# Design review of a minibinder against SycE

The target is the type III secretion chaperone SycE from Parachlamydiales: MVSDLFDALLAEVGKELHIGDLYADRNHSCLIKFKEGVSIQIERDAPGERLIVGTSIGSIPPSKFRENVFREALKSNGLPEPRIGTFAYSKQSDQLILFGTLPMQDLTGEKIIAFLMPFKEKAILWKNAVERGDIPSILGASSFSSGGGGMFGLRP

The starting binder is: GDVDEDDDDDGDGFSFRELLEEEEPQSVIDLAPVAFDSEEELEEFADELRDSFDEYMEENPIDDPEAREEAIESFESNLSKLRNYLPPDFLDQ

The predicted pose of the binder on its target:
């Protein structure tokens, strides 16, 4: 059953991140709360074919600032890979969301962590920028840092 | 750093699976507050996306023609999806 694989993958991730045993709830989901103030949820899709990694960037009241953040999110979604995650807006919860999927086939804890760590960093940068009232575009949300030290973001 | 796992039940009941599976992310999870008053505004934003893509490609040249074509196809696919999930005041029939 794909449930056993999902539980095994979570256990690998928890071991490698040194956060103890991660386990799925009844809905095949696991929430990881990082010290940086970001919570990332790992889920299995219904067919068990994909792992879903998601987080909320936050709720932004209607404003020009919100529109500018959403426009930058759309620009990030339009870039070719490597693109870490996809931004979306949840009307039901009124939240800007970042998410990604990984195929379950040949998936390992190592591959999950290789996605999860850059995903976490992007989520932190966007969450902090939004909380400060800054537009994340200067952070080079996808593949490079904003202008600070050359093109370092292009290497990974 | 450190991660504190303190599973106190239900910090949030949000489900990304339900959000993604029940309604296509591009058709329901849209950036709806990004409103365009006219097709002209949508085309201006599409031009901004194209400029961003062109700049990225100039700074990251792809010598392999097959890989370059794949990047262009990916961009065109994303642009098409963007138009599908933008607010319907523009697509009002």
């Amino acid at each position: 059953m794909v449930s056993d694989l999902f539980d095994a993958l979570l256990a690998e991730v928890g071991k490698e991140l040194h956060i103890g045993d991660l386990y799925a709830d009844r809905n095949h989901s696991c929430l990881i709360k990082f010290k940086e103030g970001v919570s990332i949820q790992i889920e299995r899709d219904a067919p068990g074919e994909r792992l879903i990694v998601g987080t909320s960037i936050g709720s932004i009241p209607p404003s020009k600032f919100r529109e500018n953040v959403f426009r930058e999110a759309l620009k990030s979604n339009g870039l070719p890979e490597p693109r870490i995650g996809t931004f979306a807006y949840s009307k039901q919860s009124d939240q800007l969301i970042l998410f990604g999927t990984l195929p379950m086939q040949d998936l390992t804890g190592e591959k999950i962590i290789a996605f999860l760590m850059p995903f976490k960093e992007k989520a932190i940068l966007w969450k902090n920028a939004v909380e400060r009232g800054d537009i994340p575009s200067i952070l080079g949300a996808s593949s490079f840092s904003s202008g600070g030290g050359g093109m370092f973001g292009l290497r990974p | 750093g450190d991660v504190d796992e303190d599973d106190d039940d239900d910090g949030d009941g949000f489900s990304f699976r339900e959000l993604l599976e029940e309604e296509e992310p591009q058709s329901v999870i849209d950036l709806a507050p990004v409103a365009f008053d006219s097709e002209e505004e949508l085309e201006e934003f599409a031009d901004e996306l194209r400029d961003s893509f062109d700049e990225y490609m100039e700074e990251n040249p792809i010598d392999d023609p097959e890989a370059r074509e794949e990047a262009i196809e990916s961009f065109e696919s994303n642009l098409s999806k963007l138009r599908n999930y933008l607010p319907p005041d523009f697509l009002d029939q």

On the target's sheet, binder Phe16 lies against target Gly54 and Ile97, Leu20 meets target Ile52 and Phe99, and Arg17 hydrogen-bonds to the target backbone. Binder Leu31, Val34 and Phe45 cover a target helix bearing Phe70, Arg71, Leu74 and Lys75, while binder Phe53 and Tyr56 reach the loop at target Pro80.

All structures and binding effects here are computed, not measured. Residues belong to the binder unless marked as the target's, and each variant is made from the best design so far, the parent sequence.

## 1. I29L + A71M

Variant I29L + A71M shows a predicted loss in affinity. In the parent, Ile29 rests on target Ala88 and Ala71 grazes target Pro80. The variant cannot be placed reliably, so contacts offer no explanation.

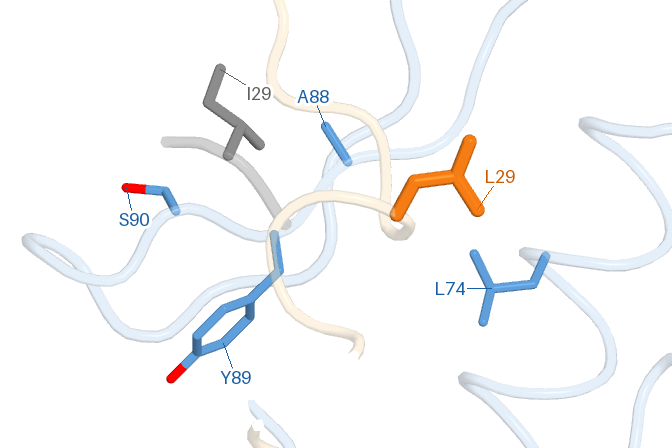
I29L laid onto the earlier pose near target Leu74 and Ala88, with the old side chain gray, the new one orange and target residues blue. The close-ups each come from a single predicted structure, whose polar contacts are dashed; some don't hold up in repeat predictions, and the text doesn't count them.

## 2. D2I + D30T

Relative to the parent sequence, D2I + D30T leaves the modelled association about the same and is not kept. Thr30 hydrogen-bonds to the backbone of target Tyr89, which Asp30 only brushes, while Ile2 finds no lasting partner. Losing the salt bridge from Glu48 to target Lys75 may offset the new bond.

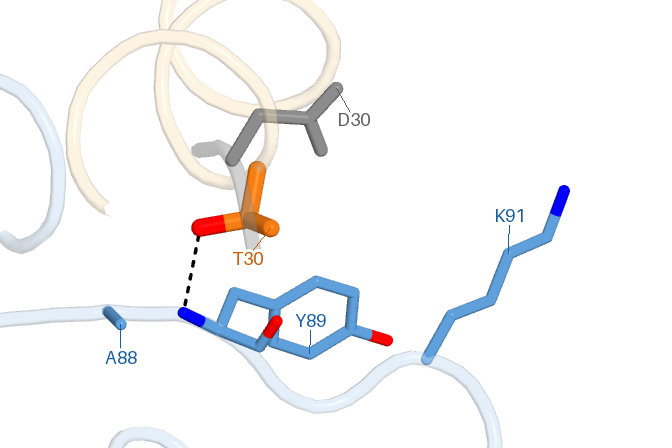
D30T beside target Ala88, Tyr89 and Lys91.

## 3. E41D + L49M

The predicted outcome of E41D + L49M is a large gain in binding, and this becomes the parent sequence. In helix 3, the shorter Asp41 forms a salt bridge with target Arg71 that Glu41 lacks. Met49 lies against target Lys75, as leucine does. Further along, Phe53, Glu55 and Tyr56 gain contacts with target Leu79, Leu139 and Arg83, respectively. The whole helix may sit better, but neither mutation can be credited alone.

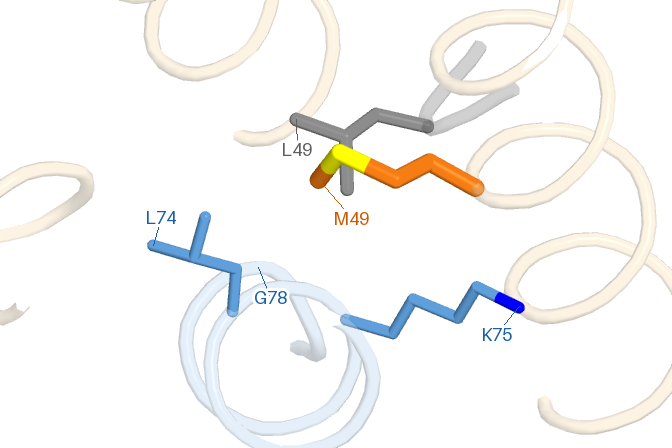
L49M beside target Leu74, Lys75 and Gly78.

## 4. F14N + V28P + L31V + F75Y

Versus the parent sequence, F14N + V28P + L31V + F75Y is expected to be the weaker binder. Asn14 keeps the backbone bond to target Gln41 but loses the ring's packing against target Ser90 and Ile97. The smaller Val31 gives up target Phe70, Ala73 and Leu74. Pro28 and Tyr75 settle against target Gly78, apparently too little to repay the lost hydrophobic cover.

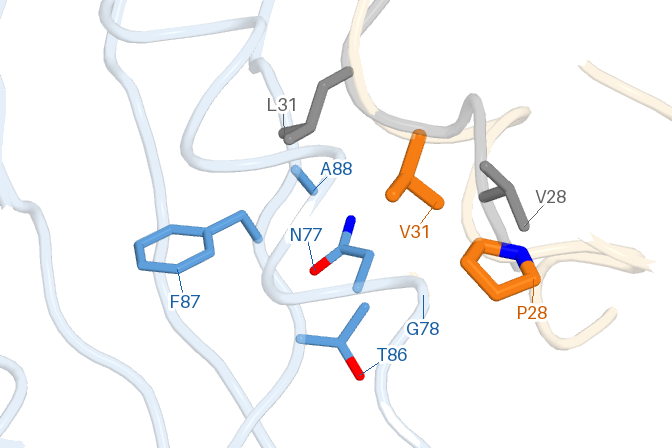
L31V and V28P near target Asn77, Phe87 and Ala88, with the old binder laid onto the new pose.

## 5. L31Y + N78S

Variant L31Y + N78S shows essentially no change in computed affinity, so the parent stays. Tyr31 retains target Ala73 and trades leucine's other packing for a hydrogen bond to the backbone of target Phe87, possibly an even exchange. Position 78 remains peripheral.

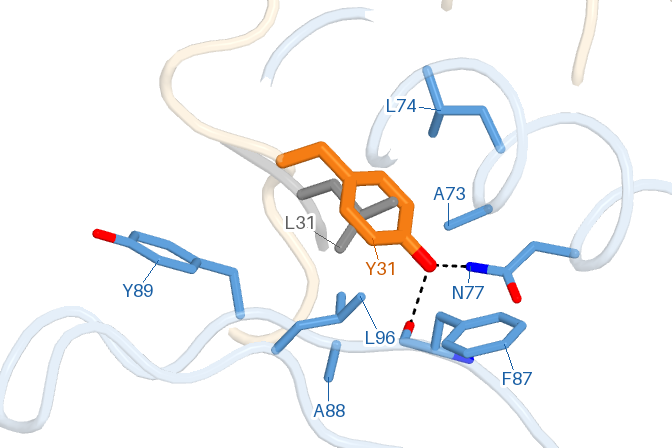
L31Y among target Ala73, Leu74, Phe87 and Tyr89.

## 6. F14L + R17I + F45M + E55R

Relative to the parent sequence, F14L + R17I + F45M + E55R weakens the predicted association. Leu14 no longer covers target Ser90 and Ile97, nonpolar Ile17 cannot reproduce arginine's hydrogen bond to target Asn27, and Arg55 leaves target Leu139. Met45 keeps phenylalanine's partners, making the other mutations likelier causes.

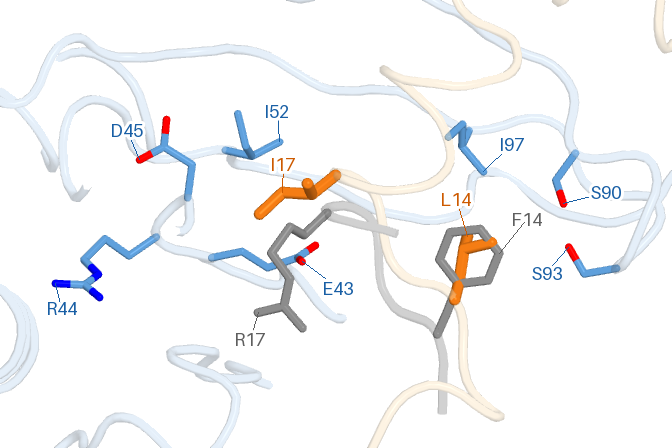
R17I and F14L near target Glu43, Asp45, Ile52 and Ile97.

## 7. L31P + F45L

The modelled outcome of L31P + F45L is a large loss of binding. Pro31 holds none of leucine's contacts and, lacking a backbone NH, may distort helix 2. Leu45 keeps target Arg71 and Lys75, but both mutated positions let go of target Leu74.

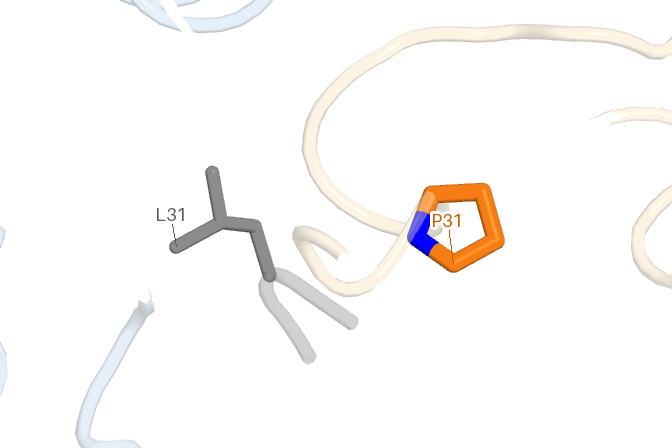
L31P with the old binder laid onto the new pose and no target residue close enough to draw.

## 8. F14L + R17A + F45Y + F53P

Versus the parent sequence, F14L + R17A + F45Y + F53P is predicted to bind far more weakly. The replaced residues touch the target's sheet, helix and loop, and proline may disrupt binder helix 3. With no dependable model of this complex, the cause remains uncertain.

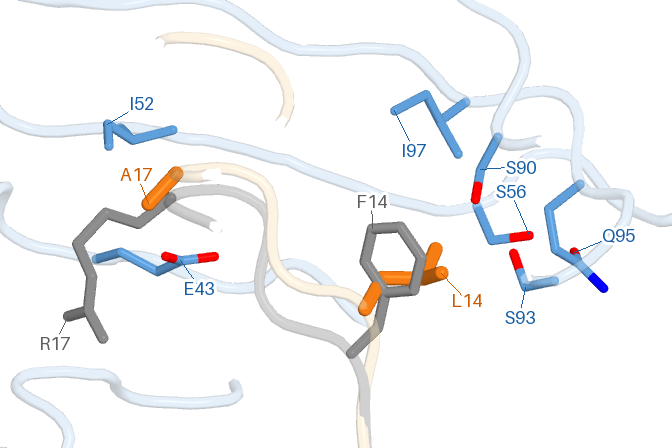
R17A and F14L with target Glu43, Ile52, Ser90 and Ile97.

## 9. L20F + V34W + A35Q + Y56V

Variant L20F + V34W + A35Q + Y56V shows a large loss in predicted affinity. Phe20 and Trp34 extend their packing, but Gln35 loses the backbone bond to target Arg71. Val56 retains only target Leu79, whereas tyrosine also covers target Pro80 and Leu139 and hydrogen-bonds to the loop's backbone. Added bulk elsewhere seems unable to replace these interactions.

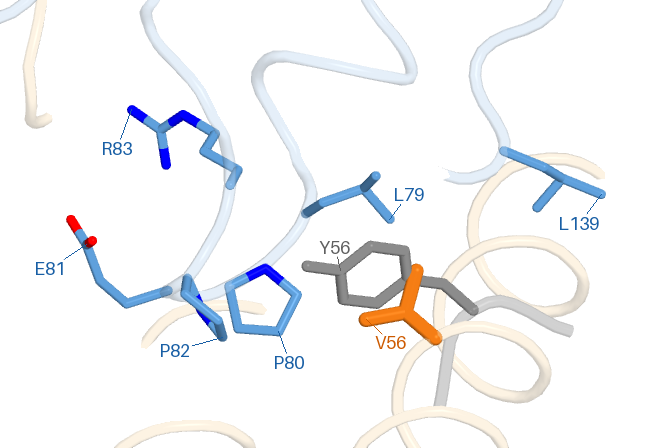
Y56V beside target Leu79, Pro80, Arg83 and Leu139.

## 10. R17S + M49L

Relative to the parent sequence, R17S + M49L greatly weakens the computed association. Ser17 hydrogen-bonds to target Glu43 but lacks arginine's reach to target Asn27, Asp45 and Ile52. The restored Leu49 still meets target Lys75, though Phe53 slips off target Leu79. Either mutation could contribute.

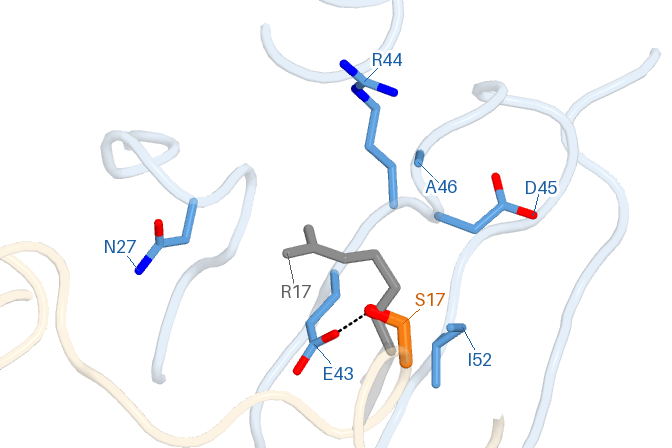
R17S near target Asn27, Glu43, Asp45 and Ile52.

## 11. L19F + A32L

The expected outcome of L19F + A32L is a gain in binding, and both mutations carry forward. Neither position has a stable contact in the parent. Now Phe19 in helix 1 covers target Ala88, Tyr89, Ser90 and Ile97, while Leu32 in helix 2 takes over target Ala73 and Leu74 from Leu31. The larger nonpolar side chains plausibly bury more surface.

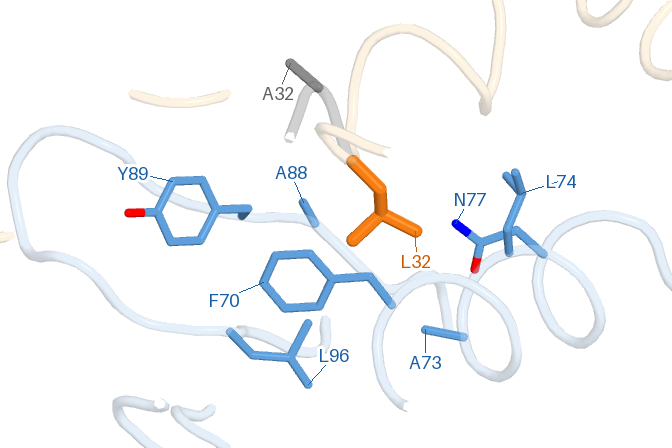
A32L among target Ala73, Leu74 and Ala88.

## 12. D7G + G13S + F36L + F45L

Versus the new parent sequence, D7G + G13S + F36L + F45L is predicted to be the weaker binder. Positions 7 and 13 hardly engage the target, and Leu36 loosens from target Arg71. Leu45 loses target Leu74 and Lys75, suggesting that leucine spans this helix less well than phenylalanine.

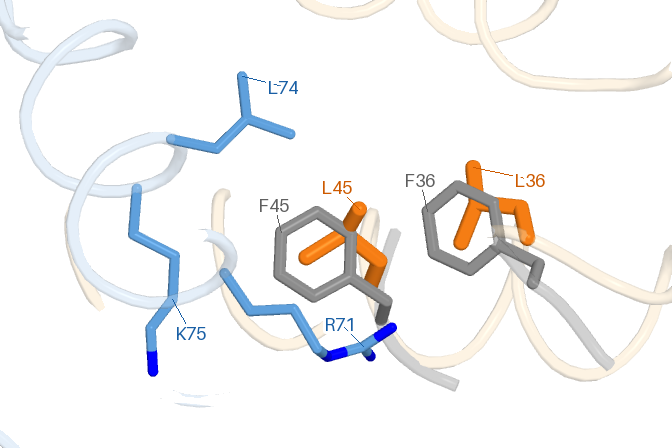
F45L and F36L beside target Arg71, Leu74 and Lys75.

## 13. P33R + E55M

Variant P33R + E55M shows a large loss in modelled affinity. Pro33 nestles against target Phe70 and Tyr89, whereas Arg33 puts a positive charge near target Lys91. Met55 keeps the contact with target Leu139, so repulsion and lost packing at position 33 are the likelier explanation.

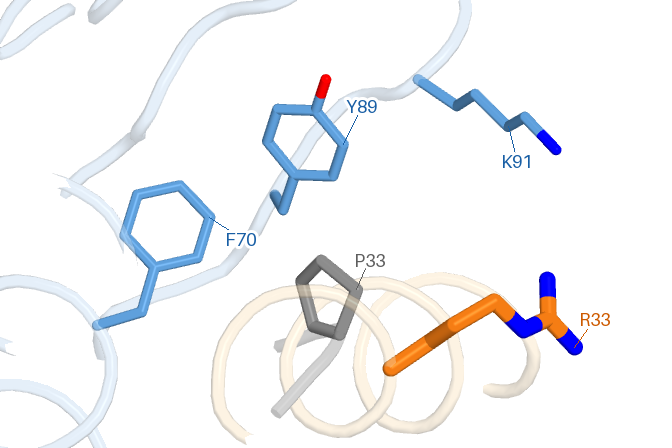
P33R near target Phe70, Tyr89 and Lys91.

## 14. F14Y + F16Y + F36L + F45W

Relative to the parent sequence, F14Y + F16Y + F36L + F45W sharply weakens the predicted association. Tyr14 and Tyr16 add hydrogen bonds to target Ser90 and Ser56, respectively, which may not repay the cost of removing water from their hydroxyls. Leu36 and Trp45 both leave target Arg71 and touch only target Leu74.

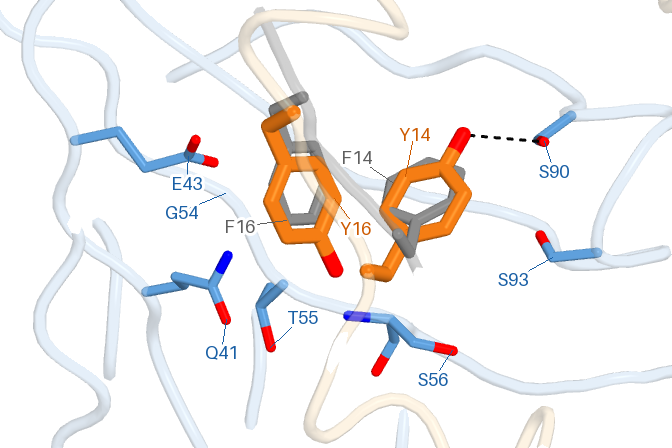
F16Y and F14Y near target Gln41, Ser56 and Ser90.

## 15. D9E + L32R

The computed outcome of D9E + L32R is a loss of binding. Position 9 stays out of the interface. Arg32 abandons leucine's patch of target Ala73, Leu74, Phe87 and Ala88 and approaches target Lys91, probably exchanging hydrophobic burial for repulsion.

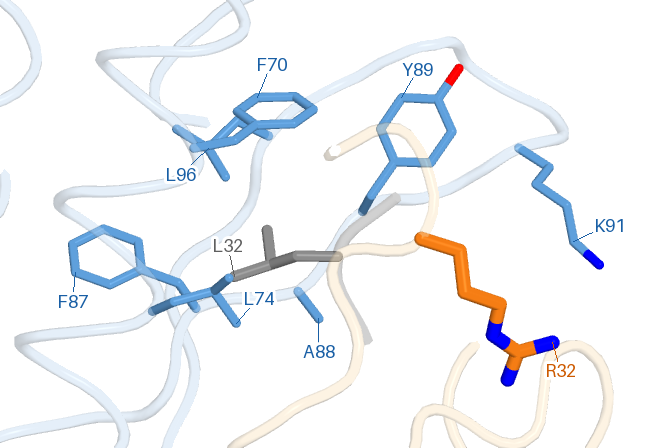
L32R with target Leu74, Phe87, Ala88 and Lys91.

## 16. D4S + Q26T + F36V + L82V

Versus the parent sequence, D4S + Q26T + F36V + L82V is expected to be the stronger binder and is kept. None of the new residues contacts the target consistently, and Val36 gives up target Arg71, so their own contacts do not explain the gain. It may come from a shifted pose in which Glu23 hydrogen-bonds to target Ser90 and the backbone of target Lys91.

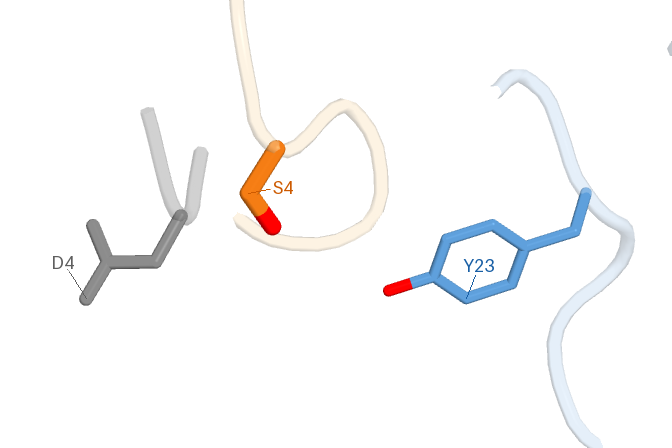
D4S with target Tyr23.

## The resulting design

The best design is variant 16, predicted to bind far better than the start, with a confidently modelled interface. It carries D4S + L19F + Q26T + A32L + F36V + E41D + L49M + L82V.

Its sequence is: GDVSEDDDDDGDGFSFREFLEEEEPTSVIDLLPVAVDSEEDLEEFADEMRDSFDEYMEENPIDDPEAREEAIESFESNLSKVRNYLPPDFLDQ

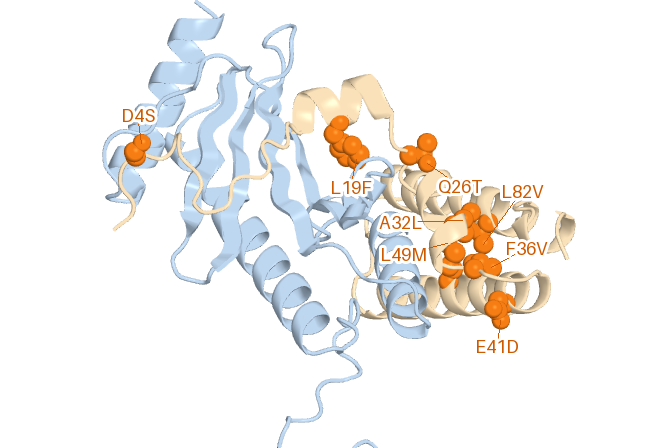
The whole final complex, with the target pale blue, the binder pale orange and side chains that differ from the start as orange spheres.

## What SycE wants from a binder

On the target's sheet, the predictions favor phenylalanines at binder positions 14, 16 and 19, with Leu20 alongside and the long, polar Arg17 and Glu23 supplying hydrogen bonds. Around target Leu74 they favor nonpolar Leu31, Leu32 and Phe45, although Tyr31 is tolerated in one variant. At target Pro80, aromatic Phe53 and Tyr56 provide the cover.

Acidic side chains suit the basic rim, where Asp30 pairs with target Lys91 and Glu48 with target Lys75. Asp41 and Met49 are worth keeping together for their large predicted gain, though neither holds a steady contact in the final pose.

The predictions disfavor arginine near target Lys91, new prolines at helical contact positions, and replacing Phe14, Arg17 or Phe45. Every variant combines mutations, so these preferences are inferences, but they suggest preserving hydrophobic packing before adding hydrogen bonds.